The target is an IS200/IS605 family transposase.

Target sequence: MEVTHVKSTPGARYHINYHLVWCPKYRCPVLVGKIQERLQGLLGEIAERWGIEVVAQEVMPDHIHLFVSAPPKFSPAQLAQLFKGTTSRVLRQEFPTEIDRHIWKVGTLWAPSYDVGTAGHVSASVIKRYILECQKL

Starting binder: RSYEEIFEIFAAAFRLARNPKHHPFLRELATEILRLMDGEGSEASDEAYRRSKESLRSAVARDASPSDIYRALVRLFFRFLEAFFR

The two are predicted to dock like this:
Amino acid sequence: MEVTHVKSTPGARYHINYHLVWCPKYRCPVLVGKIQERLQGLLGEIAERWGIEVVAQEVMPDHIHLFVSAPPKFSPAQLAQLFKGTTSRVLRQEFPTEIDRHIWKVGTLWAPSYDVGTAGHVSASVIKRYILECQKL
Amino acid sequence: RSYEEIFEIFAAAFRLARNPKHHPFLRELATEILRLMDGEGSEASDEAYRRSKESLRSAVARDASPSDIYRALVRLFFRFLEAFFR
């Protein structure tokens, strides 16, 4: 399933869901321990700053899954740059020894590519229905 | 269509988890997700999806903490996306 765009109209509010996947350069399994914890926090901080919702995230040792709900003004490439750029800079600055041990090139932490997909739209009415039913249980 | 409903319930669970007041409902949502996923798609060819589903089922059955259930939900969500939305 590829990127899906929702038609917008003036005054309408909608978000587009993206599933982003990327990995460290050389697929090094460096995203563990304190690096993992810091990355998880950074992804949330970046999203909040830019009005993007992190629906779910999963940081694996050698790759990241990020599922976001974003305003339609963001392209997949812009989202990847927003998350990858800041996290590369901050993590290399805060964990230079750990990262330099595996990744030698100055200015890079991440492989240059990313994968992107989408899983349709989130319906407010369906979510409300499930919340109400679960609360009555 | 059925996959869309499963996705929406996952999203609801993740949004509820942001507020600790709603943590008691995570177990119920996890149970509903598991019920909806029974018979959906083929999990026989995707071991990671099958294992993550069993991990969530185990966490619910042993009355694991909301934290543990949340982590199992996240793992299952991404294995679900990988298995059916490539």

All structures and binding effects here are model predictions, so experiments might show something different.

## Design 1

Q: Is binding preserved, improved or reduced following R15->L in the starting binder?

A: Reduced, by prediction. R15, on the binder's first helix, forms a salt bridge with target E53. Leucine reaches target I127 instead, which apparently does not repay the lost charge pair. The starting binder remains the working design.

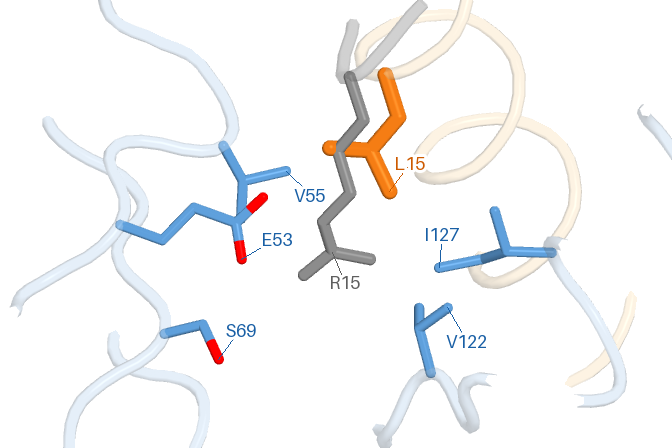
R15->L near target E53 and I127, with the old side chain gray, the new one orange and target residues blue. Here and below, any dashes link polar atoms that lie close in one sampled model; only those that persist from model to model count as bonds in the text.

## Design 2

Q: I9->A + L81->P: keep or toss, binding-wise?

A: Toss; predicted binding worsens. Binder position 9 lets go of target Y130, and position 81, on helix 4, leaves target H19 and F67. The binder shifts, losing its hydrogen bonds to target H65. Proline may distort the helix, but either mutation could contribute.

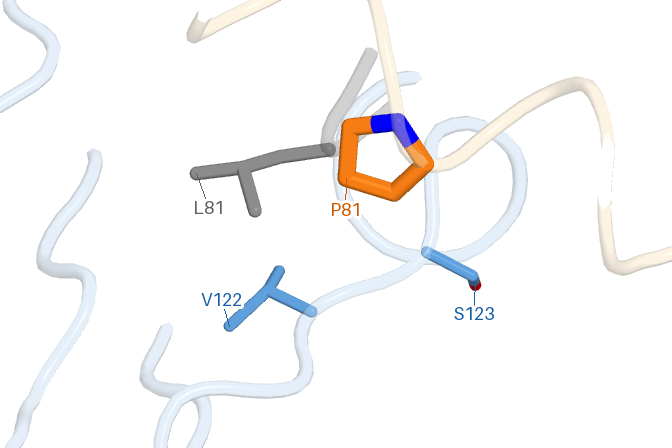
L81->P near target V122 and S123, with the old binder overlaid on the new pose.

## Design 3

Q: Gain, loss or no change from E28->K + L81->I?

A: Essentially no change in computed binding. K28, on binder helix 2, rests against target L137, while I81 retains leucine's contacts with target H19 and F67, as suits a similar hydrophobic side chain. Neither mutation is carried forward.

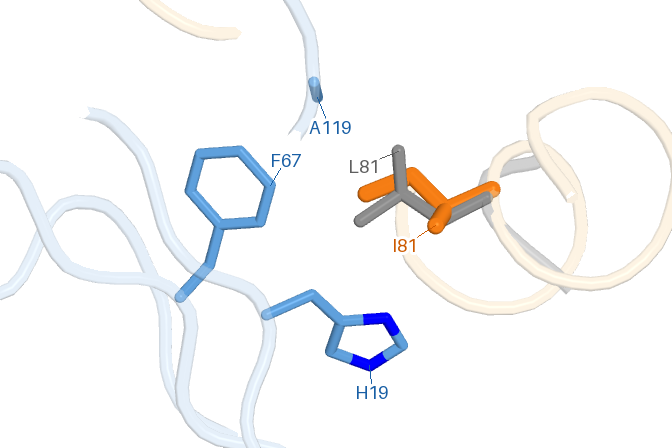
L81->I beside target H19, F67 and A119.

## Design 4

Q: What happens to affinity when E54->A is introduced into the binder?

A: Predicted affinity holds steady. This helix 3 position makes no lasting contact with the target as either residue. The working design keeps E54.

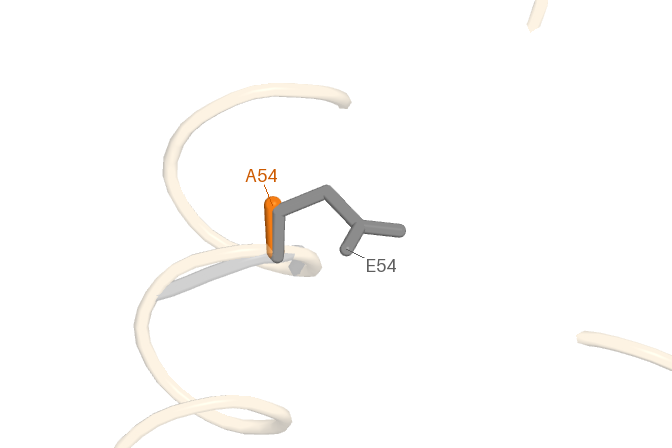
E54->A, with the old binder overlaid on the new pose and no target residue close enough to draw.

## Design 5

Q: Is binding preserved, improved or reduced following A11->I + A44->S?

A: Improved, in the model. On binder helix 1, A11 only grazes target V55 and V122, whereas isoleucine settles against both and against target F67, plausibly filling a hydrophobic gap. Binder loop position 44 has no stable target contact before or after. This comparison cannot separate the mutations, and both enter the working design.

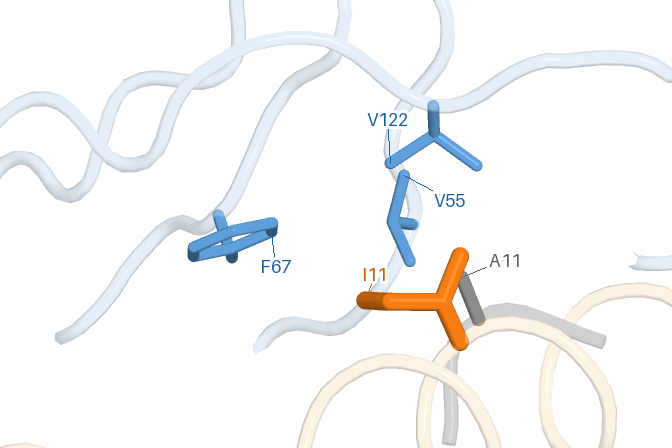
A11->I among target V55, F67 and V122.

## Design 6

Q: L81->K: keep or toss?

A: Toss; predicted binding worsens greatly. Lysine hydrogen-bonds to target H19 but gives up leucine's packing against target F67. Among other rearrangements, binder R79 loses its hydrogen bond to target H65. Placing a charge against this largely nonpolar patch probably costs more than the new bond returns.

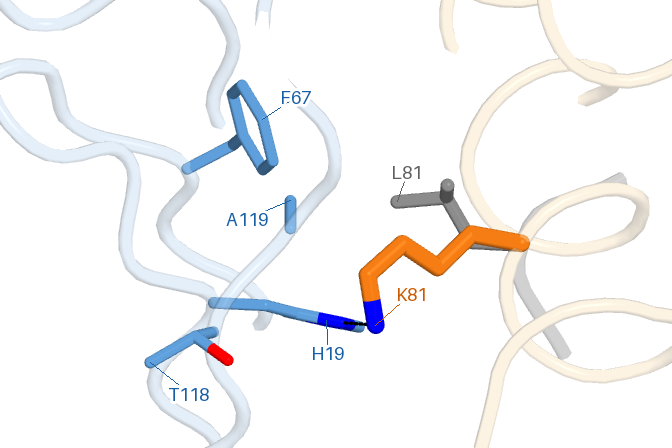
L81->K beside target H19, F67, T118 and A119.

## Design 7

Q: Gain, loss or no change from I9->R + L16->M?

A: No appreciable change is predicted. These helix 1 positions lose their hold on target Y130 and I131, respectively, and the binder shifts. The contacts do not explain why this costs so little. Neither mutation is kept.

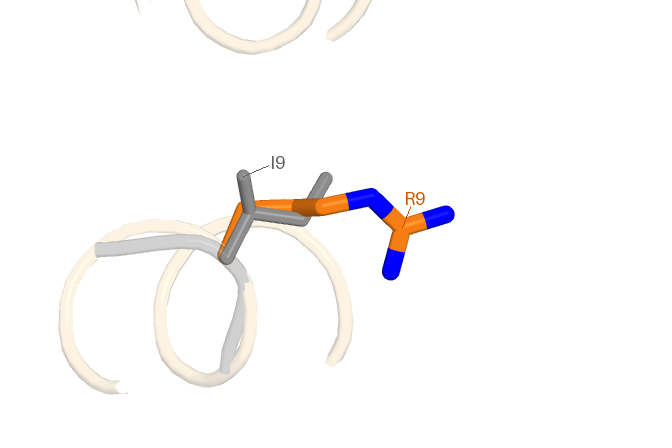
I9->R, with the old binder overlaid on the new pose and no target residue within drawing range.

## Design 8

Q: What happens to affinity with E8->G + T31->A?

A: Predicted affinity rises. Binder position 8 trades a glancing contact with target V126 for equally light ones with V122 and I127, while position 31, on helix 2, stays off the interface. Binder E5 gains a hydrogen bond to target Y130, binder L16 meets target C134, and binder I11 moves from target F67 and V122 to I127. Removing the glutamate may let helix 1 resettle, though neither mutation is tested alone. Both join the working design.

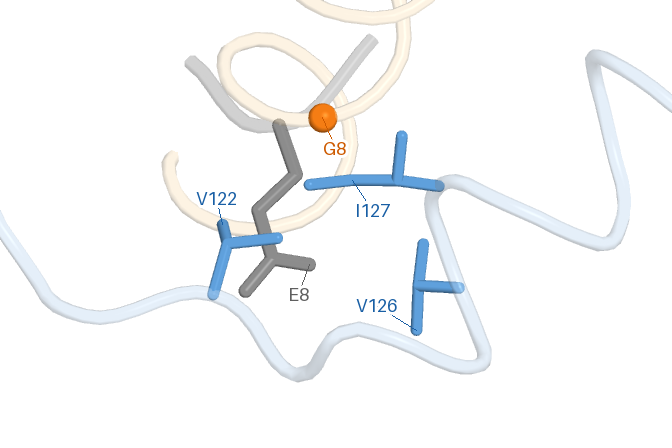
E8->G near target V122, V126 and I127.

## Design 9

Q: Is binding preserved, improved or reduced following R15->D + F77->Y?

A: Sharply reduced, by prediction. Beforehand, binder R15 pairs with target E53, and F77, on binder helix 4, lies against target A56 and F67. The mutant cannot be placed reliably, so its contacts are unknown. Aspartate might repel E53, and tyrosine's hydroxyl might fit poorly. Both are dropped.

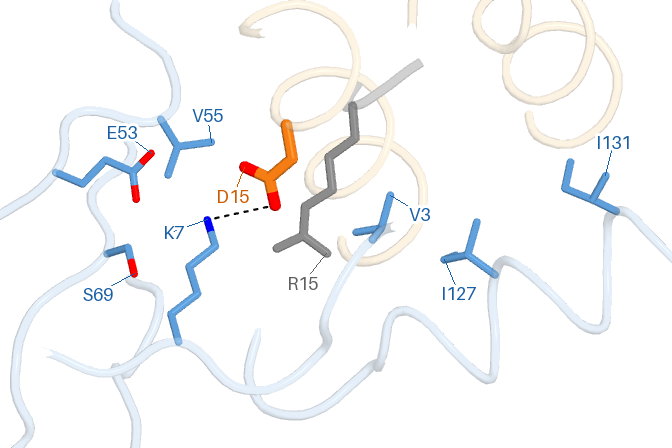
R15->D in an uncertain placement near target E53, V55 and S69.

## Design 10

Q: F77->Y on its own: keep or toss?

A: Toss; modelled binding is far worse. Tyrosine keeps target F67 and hydrogen-bonds to target H19, but leaves target A56. Its binder neighbor F78 also loses contact with target H19 and L66. The added hydroxyl seems to disrupt a closely fitted aromatic cluster, causing a large loss even without R15->D.

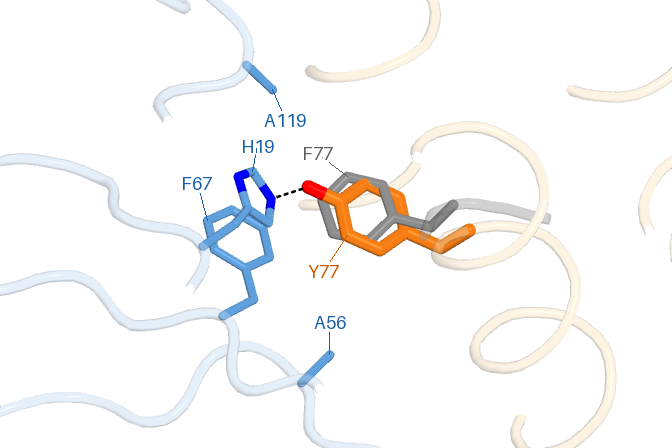
F77->Y among target H19, A56 and F67.

## Design 11

Q: Gain, loss or no change from I11->A?

A: A predicted loss. Isoleucine presses against target V55 and I127, while alanine merely brushes I127. Because binder S44 is still present, this reversal isolates position 11 and suggests that its hydrophobic bulk matters. I11 stays.

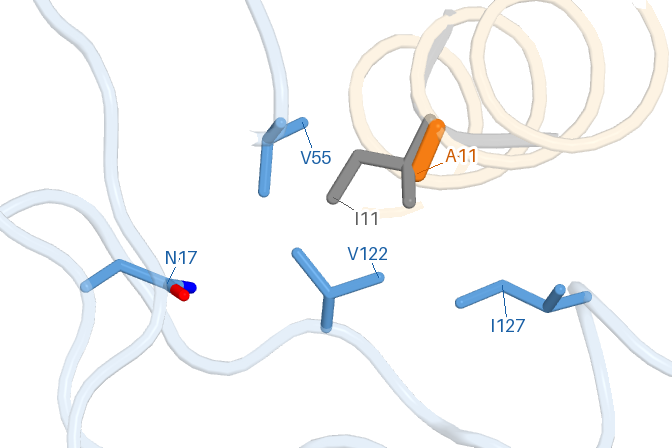
I11->A near target V55, V122 and I127.

## Design 12

Q: What happens to affinity when R18->K is introduced?

A: Computed affinity stays about level. Lysine at this helix 1 position preserves both the salt bridge to target E53 and the hydrogen bond to the backbone of target V54, so either positive side chain appears adequate. The working design retains R18.

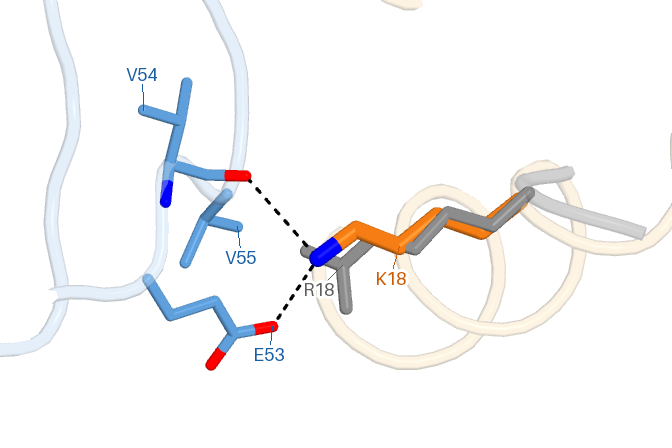
R18->K beside target E53, V54 and V55.

## Design 13

Q: Is binding preserved, improved or reduced following F25->I + F78->Y?

A: Greatly reduced, in the model. F25, on binder helix 2, ordinarily touches target C134 and L137. F78, on binder helix 4, nestles into the target's strands among H19, A56, Q57, E58, H65, L66 and F67. No trustworthy arrangement emerges for the mutant. A hydroxyl may be hard to accommodate in so enclosed a site, but F25->I could share the blame. Neither is kept.

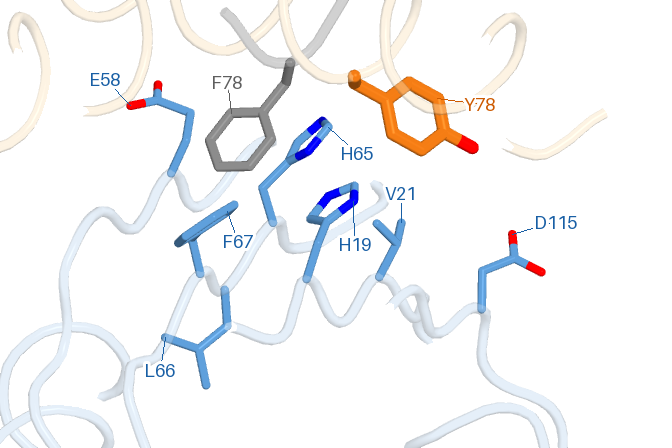
F78->Y in an uncertain placement near target H19, E58, H65 and F67.

## Design 14

Q: F7->Q: keep or toss, binding-wise?

A: Either; predicted binding is about the same. Glutamine on helix 1 still meets target A119 and V122. It gives up target F67, which binder I11 picks up, so the aromatic ring looks dispensable. The working design is left unchanged.

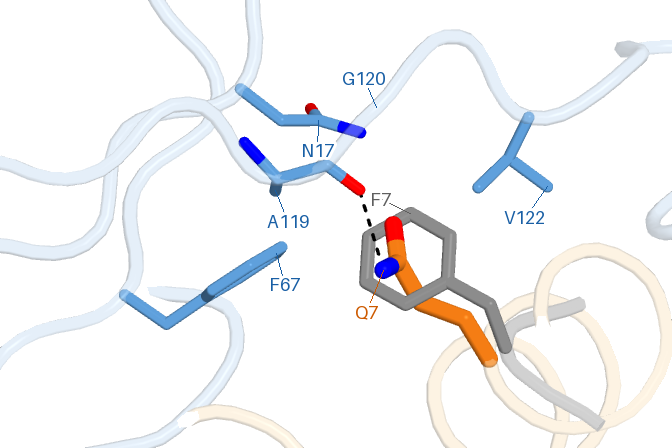
F7->Q near target F67, A119 and V122.

## Design 15

Q: Gain, loss or no change from I9->V + F25->L?

A: No real change is expected. Binder V9 still leans on target Y130, now joined by packing from binder E5. Binder L25 keeps target C134 but not L137. These smaller hydrophobic residues seem sufficient, though neither is adopted.

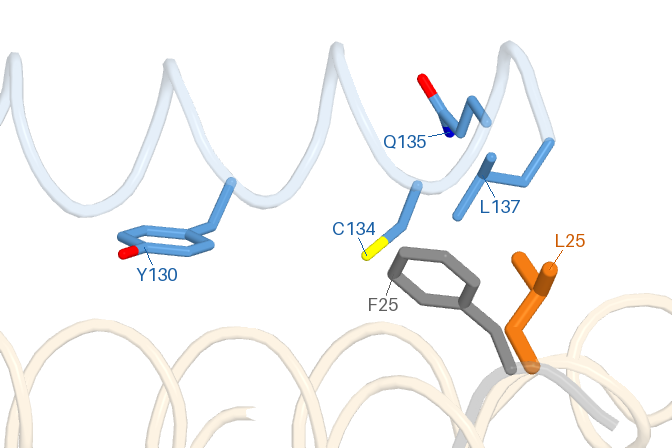
F25->L near target C134, Q135 and L137.

## Design 16

Q: What happens to affinity when F7->A is introduced?

A: Predicted affinity rises. Alanine keeps target A119 while releasing F67 and V122. Binder E4 now hydrogen-bonds to the backbone of target G120 and H121, and binder E5 meets target V126. The small side chain may let the start of helix 1 approach the target loop, outweighing the packing that binder I11 and L16 lose along the target helix. The mutation is kept.

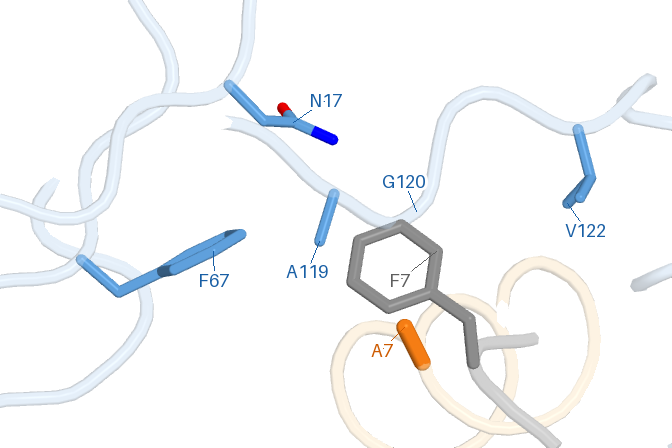
F7->A near target F67, A119, G120 and V122.

## The resulting binder

Design 16 is the best overall, with far better predicted binding than the start. It carries F7->A + E8->G + A11->I + T31->A + A44->S.

Final sequence: RSYEEIAGIFIAAFRLARNPKHHPFLRELAAEILRLMDGEGSESSDEAYRRSKESLRSAVARDASPSDIYRALVRLFFRFLEAFFR

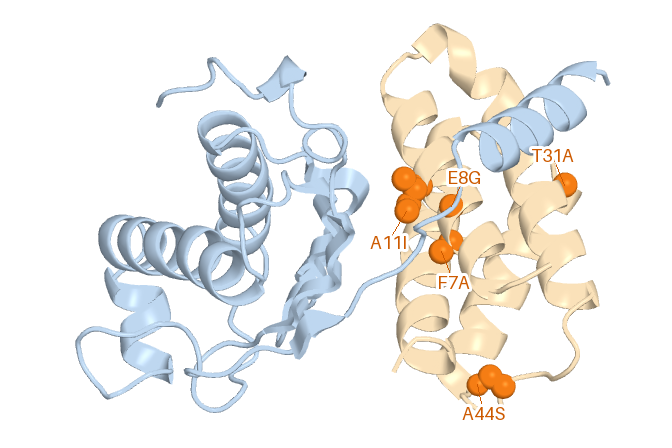
The final complex, with the target pale blue, the binder pale orange and side chains that differ from the start as orange spheres.

## What this target wants

The predictions favor hydrophobic packing across the target's strands around H19, V55, A56 and F67. The binder supplies it through F77, F78, leucine or isoleucine at 81, isoleucine rather than alanine at 11, and F14, which is never varied. Beside this patch, target E53 is best met by positive binder residues: arginine at 15, and arginine or lysine at 18. Binder R79, also never varied, pairs with target E58.

Near the target loop from A119 to V122, the predictions favor small binder side chains: alanine at 7 and possibly glycine at 8. These accompany hydrogen bonds from binder E4 to that loop and from binder E5 to target Y130. Binder positions 9, 16 and 25, toward the target helix, appear more forgiving.

The predictions argue against tyrosine at binder position 77, lysine at 81 and removing the positive charge at 15. Proline at 81 and tyrosine at 78 are also suspect, though each is seen only alongside another mutation. On the target's strands, a new hydrogen bond to H19 appears a poor trade for close nonpolar packing.